Designing an antibody Fv against citrate lyase acyl carrier protein

The binder covers a mostly helical surface of bacterial citrate lyase acyl carrier protein, where valines and methionines lie among charged and polar side chains. All structures and binding effects described here come from computation, and none has been measured.

Target sequence: MELKVAAVAGTTDKNDIFISIEPSSQGIEISLKSKVMEQFGDNIRETIENTLKDMGISSAKIEAEDNGAVEVVIMSRVQTAVMRSAQSTKYIWK

Starting Fv: VH: QVQLVESGGGVAQPGRSLRLSCAASGFTFSVNVMHWVRQAPGKGLEWVAGIRGNTRKQYYTDSVKGRFTISRDNSRSTLYLDINSLRAEDTAVYYCARLLLVDDDDGGLLWGLGTLVTVSS VL: DIQVTQSPSSLSAFVGDRVTITCRASQGIYNVYNWYQQKPGRAPKLLISSVSSFQRGVPSRFTASGSGTHFTLTISSLQPEDFATYYCQQLVDIRYGAFGGGTKVDIK

Here is the predicted structure of the unmutated complex.
Amino acid sequence: MELKVAAVAGTTDKNDIFISIEPSSQGIEISLKSKVMEQFGDNIRETIENTLKDMGISSAKIEAEDNGAVEVVIMSRVQTAVMRSAQSTKYIWK
Amino acid sequence: QVQLVESGGGVAQPGRSLRLSCAASGFTFSVNVMHWVRQAPGKGLEWVAGIRGNTRKQYYTDSVKGRFTISRDNSRSTLYLDINSLRAEDTAVYYCARLLLVDDDDGGLLWGLGTLVTVSS
Amino acid sequence: DIQVTQSPSSLSAFVGDRVTITCRASQGIYNVYNWYQQKPGRAPKLLISSVSSFQRGVPSRFTASGSGTHFTLTISSLQPEDFATYYCQQLVDIRYGAFGGGTKVDIK
Repeated sequence: MELKVAAVAGTTDKNDIFISIEPSSQGIEISLKSKVMEQFGDNIRETIENTLKDMGISSAKIEAEDNGAVEVVIMSRVQTAVMRSAQSTKYIWK
Repeated sequence: QVQLVESGGGVAQPGRSLRLSCAASGFTFSVNVMHWVRQAPGKGLEWVAGIRGNTRKQYYTDSVKGRFTISRDNSRSTLYLDINSLRAEDTAVYYCARLLLVDDDDGGLLWGLGTLVTVSS
Repeated sequence: DIQVTQSPSSLSAFVGDRVTITCRASQGIYNVYNWYQQKPGRAPKLLISSVSSFQRGVPSRFTASGSGTHFTLTISSLQPEDFATYYCQQLVDIRYGAFGGGTKVDIK
């Protein structure tokens, strides 16, 4: 899968995460803000990275603003942002 | 349309091994997190194992670690569960399940039909 | 380890009754709760997810509420097709999809 344009997903609301993604040639770069940074910052980064890799994305620039999202919400927002950035309708959300 | 069809269940003796398969269709299998969930006769649901998409990172419930192996063949859209050293308490219906993300019920599971494993001496 | 306790384990009710099923989780920070319906001989079916803002295909008589460690499913007017076993699931980490023990809803 190839990213084509910048895209966003999610919100800055309580228990959500706001994801901004754009194409990059320099690997996966994640800039994270989180209300739980000290406790869960590494886990949030790992979840974002693993979700990108699960979708076959090896390079992207991610900006994330977390307000207490659980792992499956993080995965959902990252996956949506990737699909919007790739402008793809052929993956699987039926 | 979206389908998960399990197979490979049956009657087995304690200490033996068994491979369960789940044939997936109607969605892009390789990007989806997949799970096995089991249900002993007359009992509740127990999550057994999960596996990520292309990275194939595996997760297990404590009671099956070291005996069960979850795996996937993304080119054939197939999920596996290898059950080694079968025990009587492994008797259950085993469900293949897809983690739903985006556009449908985020964080929920879409379940297959189930396959029965009976361990009896 | 996250543990979920579901009550009651069974109940009998008449068509038209209001029923309430409760789940309590051992930990409540940043929780997602799902509710599944299972009819005999069939696989579970997702009924309600607390993450989704939309509940497609779910009759309006089903409502879910709660926060922290306490969550409820309410059926405001029980119908013949609602006689089933109901499970809650707390989903904090996809590795630990803890299910409640189930509530069997029988016709009286």

Residues are numbered sequentially along each chain, with no antibody numbering scheme. Binder residues are marked heavy or light. Each mutant is made from the template, meaning the best design so far.

With the template as the baseline, heavy R52→A greatly lowers predicted affinity. This CDR-H2 arginine lies against target N50 and D54 and forms a salt bridge with the aspartate. Alanine has neither the reach nor the charge to do so, a plausible reason for the loss, though the mutant cannot be placed reliably on the target.

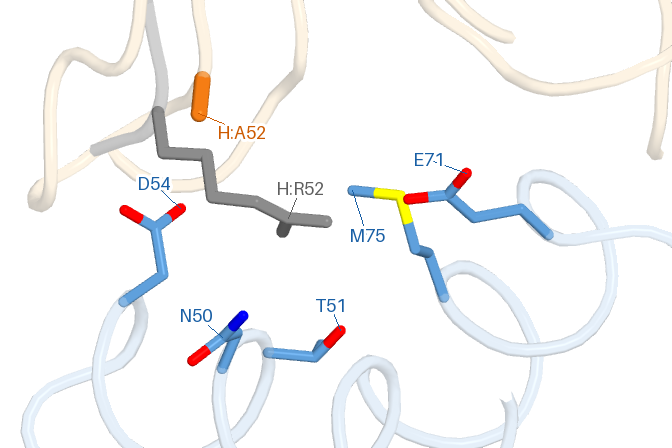
Heavy R52→A near target N50, D54 and E71, with the old side chain gray, the new one orange and target residues blue. The close-ups each come from a single predicted structure, whose polar contacts are dashed; the discussion ignores those that don't recur across predictions.

Versus the template, heavy T55→Q is predicted to bind far worse. The threonine, also in CDR-H2, rests on target K53 and D54, hydrogen bonding to the latter through both backbone and side chain. Glutamine is polar too, but probably too long to keep that geometry. Its own contacts are uncertain.

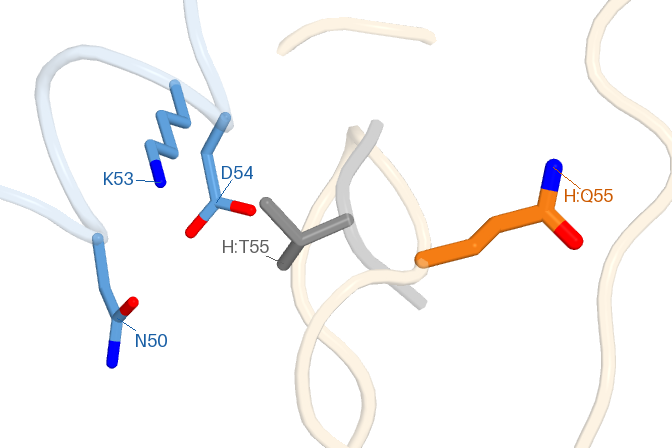
Heavy T55→Q, laid onto the template's pose, beside target N50, K53 and D54.

With heavy N54→D/K57→R present, the binder's hold is expected to loosen sharply. In CDR-H2, heavy N54 hydrogen bonds to the backbone of target D54, while heavy K57 has no consistent partner. Aspartate would remove a hydrogen bond donor and set one negative charge beside another. That is a reasonable suspect, but the swaps come together and yield no dependable structure.

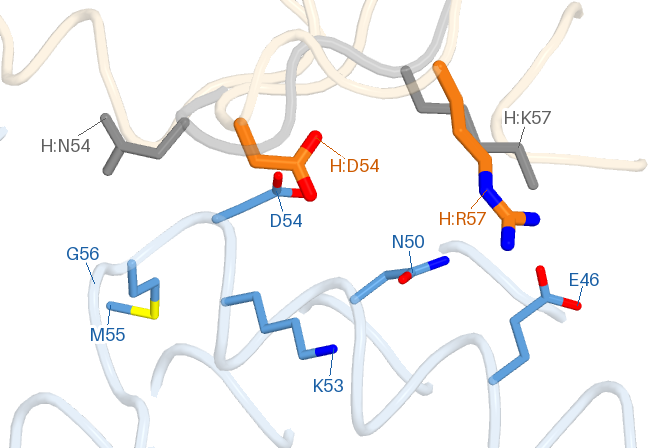
Heavy N54→D/K57→R, laid onto the template's pose, with target E46, N50, K53 and D54.

Heavy N54→I/light V51→F is likely a setback. Isoleucine cannot supply the asparagine's hydrogen bond to target D54. In CDR-L2, light V51 only grazes target V73, and phenylalanine would need more room. How this mutant sits is unclear, so the cost cannot be divided between the swaps.

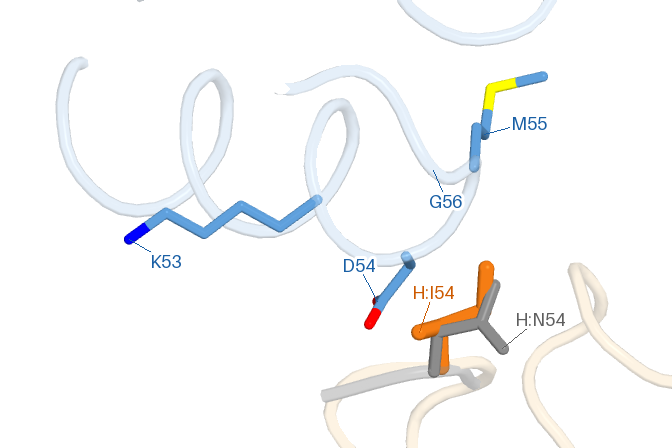
Heavy N54→I beside target K53, D54, M55 and G56.

In the heavy N54→Y mutant, predicted recognition of the target is far poorer than in the template. No trustworthy pose emerges, but this swap stands alone. Aspartate, isoleucine and tyrosine all lack asparagine's amide, which suggests that the backbone of target D54 is best met by a compact hydrogen bond donor.

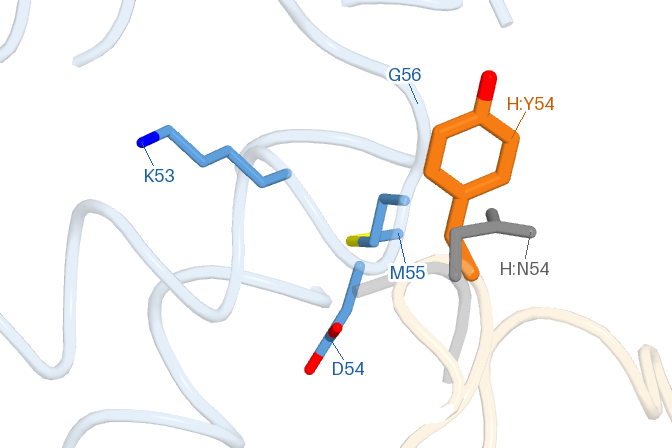
Heavy N54→Y beside target K53, D54, M55 and G56.

Taking the template as the baseline, heavy V31→I/light I94→V raises computed affinity. In CDR-H1, the valine touches target M55 and Y91, and isoleucine keeps the methionine contact. In CDR-L3, the shorter light V94 stays on target M75, and now also leans on target E71 and gives it a backbone hydrogen bond. That bond may help, but neither swap is tested alone. This mutant becomes the template.

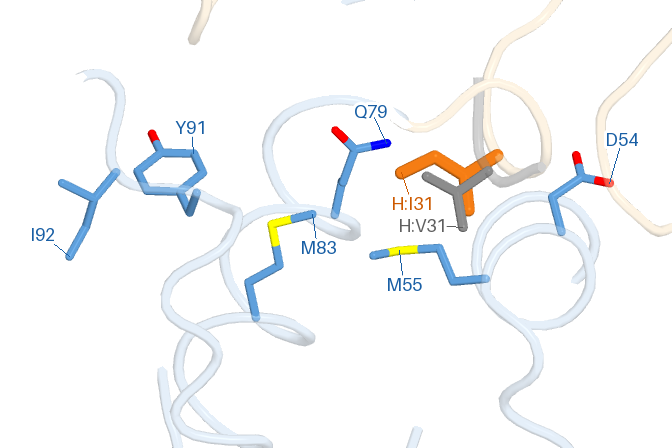
Heavy V31→I among target M55, Q79, M83 and Y91.

Versus the template, light D93→N is predicted to bind better. The CDR-L3 aspartate sits close to target E71, whose charge it shares. Asparagine, similar in shape but neutral, only brushes the glutamate, so relief of repulsion is the likely gain. Elsewhere, heavy V102 settles on target V73 and light I29 on target F40. The swap is carried forward.

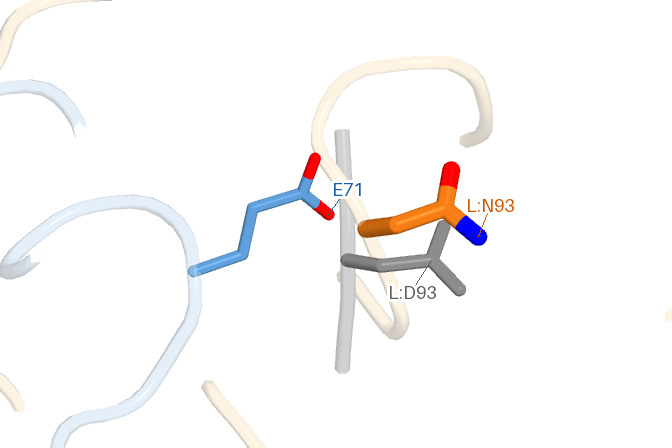
Light D93→N next to target E71.

Once heavy D104→P is present, the modelled hold loosens greatly. This CDR-H3 aspartate rests against target K94, whereas proline finds no lasting contact. Heavy R52 gains a salt bridge to target E71, but heavy L101 leaves target V72, and hydrogen bonds vanish between heavy D103 and target S76 and between the backbones of heavy N54 and target D54. Proline's restricted backbone may reshape the loop, with effects that reach CDR-H2.

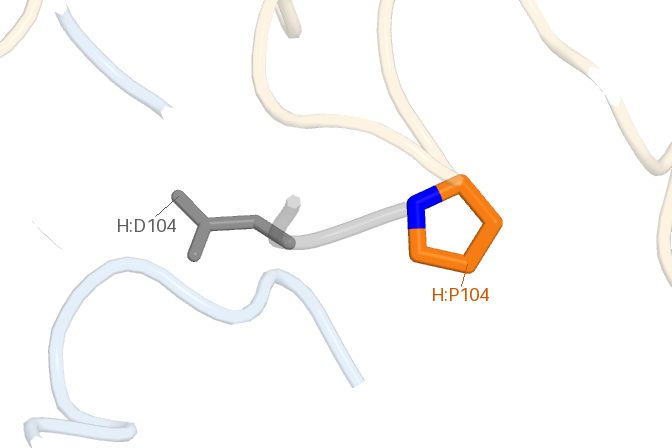
Heavy D104→P, with the template laid onto the new pose and no target residue near enough to draw.

Light I29→V is likely a wash, and the template keeps isoleucine. Either side chain at this CDR-L1 position meets the ring of target F40, so the extra carbon seems to add little.

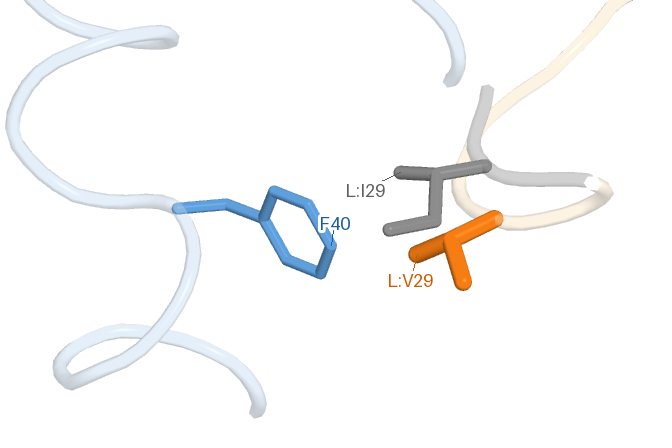
Light I29→V next to target F40.

In the heavy G53→R/D104→W mutant, predicted recognition is much poorer than in the template. Heavy G53 hydrogen bonds through its backbone to target D54, and heavy D104 touches target K94. Arginine could crowd the CDR-H2 turn, while tryptophan puts a large ring where an acid neighbors a lysine. Without a reliable pose, either could be responsible.

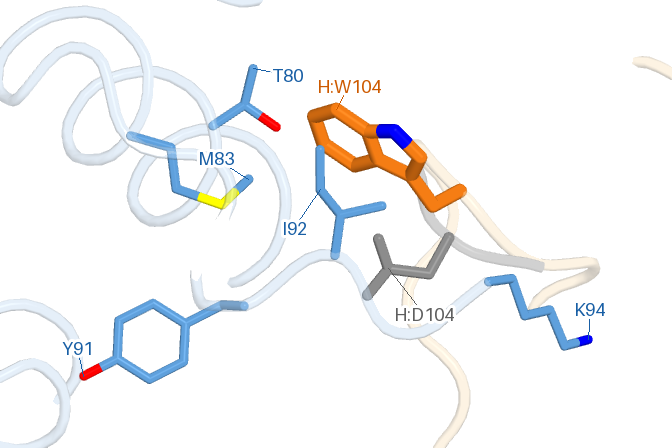
Heavy D104→W near target T80, M83, Y91, I92 and K94.

Against the template baseline, heavy V102→P/light V94→I raises predicted affinity. In CDR-H3, proline keeps the valine's contact with target V73 and adds target S76, perhaps by steadying a loop shape that fits the helix. Light V51 also comes to rest on target V73. Light position 94 regains its starting isoleucine with unchanged contacts to target E71 and M75, so the backbone hydrogen bond there does not require valine. The gain belongs to the pair, and both swaps enter the template.

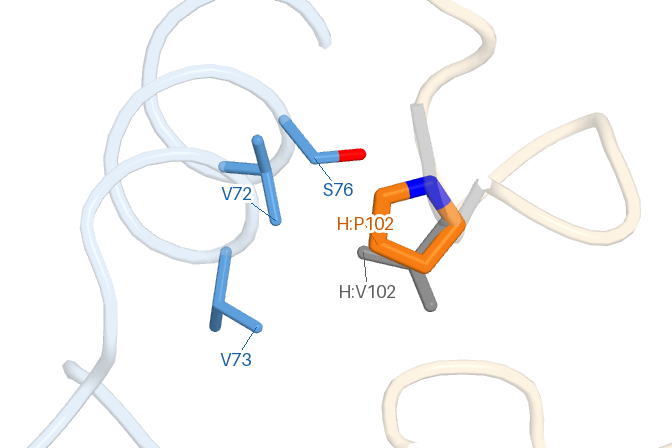
Heavy V102→P beside target V72, V73 and S76.

Compared with the template, heavy D104→P/light N93→D is predicted to bind far worse. Heavy position 104 now has no stable target contact with either residue, while light D93 brings negative charge back beside target E71. The binder shifts: light L91 reaches target V72 as heavy L99 leaves it, heavy R52 parts from target N50, and heavy G53 loses its bond to target D54. Repulsion and loop distortion may both contribute.

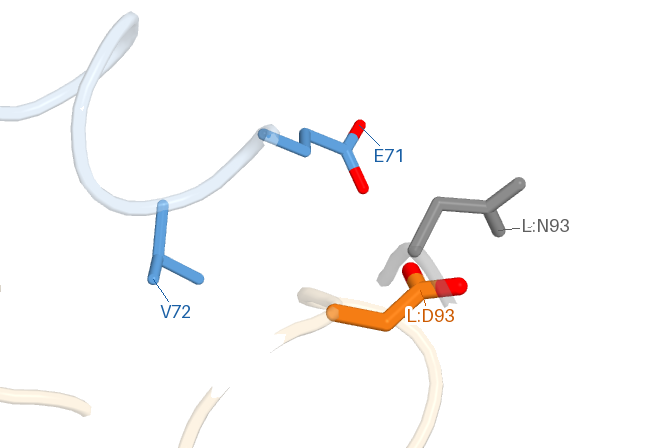
Light N93→D near target E71 and V72.

With heavy G53→I in place, the hold is expected to weaken severely. Glycine lets the CDR-H2 backbone approach and hydrogen bond to target D54. The mutant's placement is unresolved, but as with arginine, a bulky side chain may block that approach or disfavor the turn.

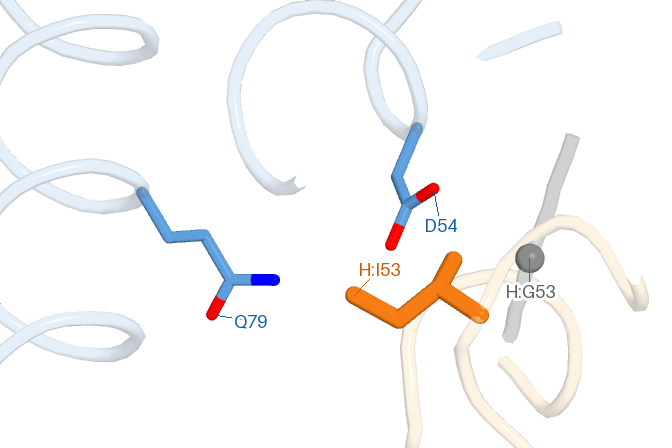
Heavy G53→I near target D54 and Q79.

Heavy D104→P/light V92→Y is likely a major setback. Neither original residue holds the target steadily, nor does the proline. The CDR-L3 tyrosine lies on target V70 and makes backbone hydrogen bonds with target E71 and V72. As the binder moves, heavy I31 meets target M83, heavy L100 meets target Q79, and heavy L101 trades packing on target M75 for a backbone bond to target S76. However, heavy R52 loses target N50 and heavy G53 its bond to target D54. The new contacts apparently cannot offset the disruption, and every mutant carrying heavy P104 fares badly.

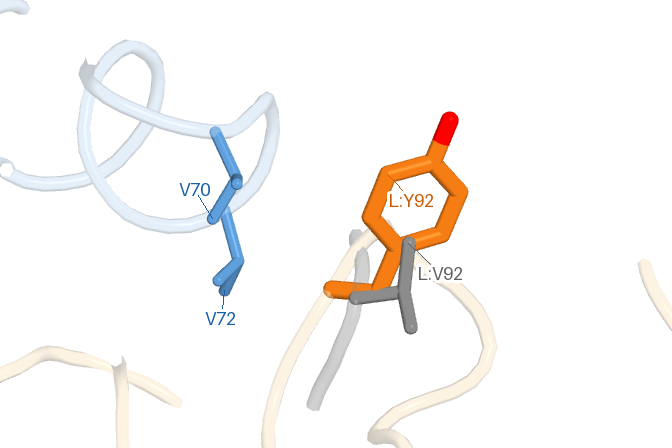
Light V92→Y beside target V70 and V72, with the template laid onto the new pose.

In the heavy G107→I/light Y30→N mutant, computed recognition falls far below the template's. The CDR-L1 tyrosine covers target F40 and V70, whereas asparagine only skims the valine. In CDR-H3, isoleucine adds a contact with target V72 that glycine lacks. Light L91 also gains that valine, but heavy L99 and light V51 lose it, and heavy D103 stops packing against target S76. Both the missing ring and crowding by isoleucine are possible causes.

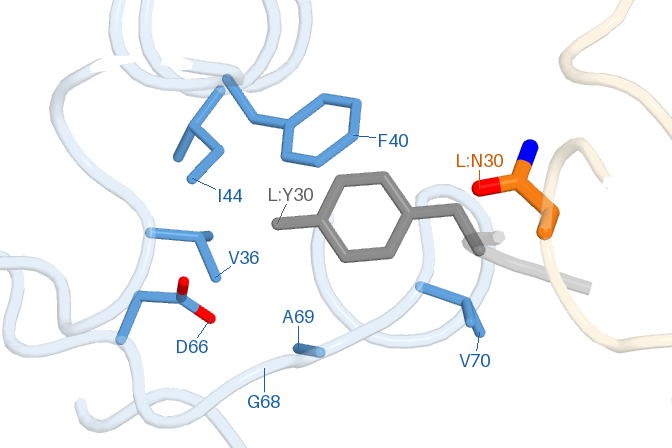
Light Y30→N among target V36, F40, A69 and V70.

Relative to the template, light I94→Q greatly lowers predicted affinity. Isoleucine nestles against target E71 and M75 while its backbone bonds to the glutamate. The mutant gives no convincing pose, but since valine makes the same contacts as isoleucine, the site seems to prefer a branched hydrophobic residue to a flexible polar one.

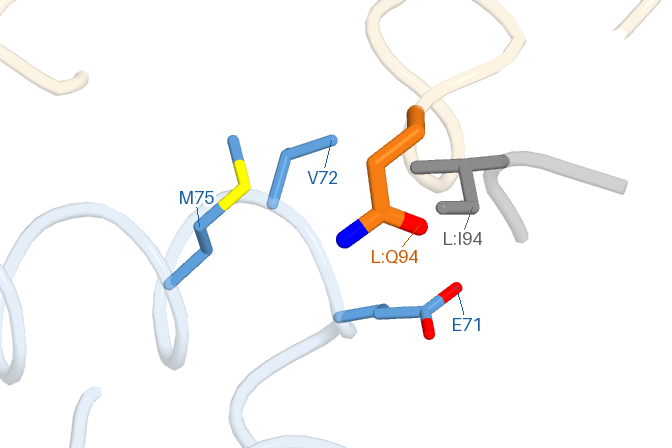
Light I94→Q beside target E71, V72 and M75.

The best design overall is the starting Fv with heavy V31→I/heavy V102→P/light D93→N. It is predicted to bind far better than the start, with moderate confidence in the modelled interface.

Final Fv: VH: QVQLVESGGGVAQPGRSLRLSCAASGFTFSINVMHWVRQAPGKGLEWVAGIRGNTRKQYYTDSVKGRFTISRDNSRSTLYLDINSLRAEDTAVYYCARLLLPDDDDGGLLWGLGTLVTVSS VL: DIQVTQSPSSLSAFVGDRVTITCRASQGIYNVYNWYQQKPGRAPKLLISSVSSFQRGVPSRFTASGSGTHFTLTISSLQPEDFATYYCQQLVNIRYGAFGGGTKVDIK

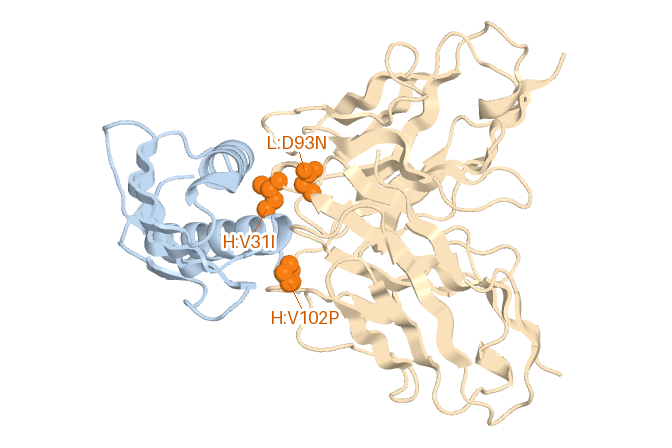
The final complex, with the target pale blue, the binder pale orange and side chains that differ from the start as orange spheres.

The predictions favor a binder that keeps CDR-H2 fitted around target D54. That means a long cation at heavy R52, no side chain at heavy G53, a small amide at heavy N54 and a short hydroxyl side chain at heavy T55.

Across target V70, V72, V73 and M75, the favored design offers nonpolar packing from heavy L99, L101 and P102 and light Y30, V32, V51 and I94. Light position 94 suits isoleucine or valine, as does light position 29, which shares target F40 with the ring of light Y30. Heavy I31 covers target M55 and Y91, and the acidic heavy D103 engages target S76, R77 and T80. Beside target E71, neutral asparagine is preferred at light position 93.

The predictions argue against an acid at light position 93, glutamine at light position 94, proline at heavy position 104 and added bulk in the CDR-H2 turn. They also caution against gaining contacts elsewhere at the expense of the fit around target D54.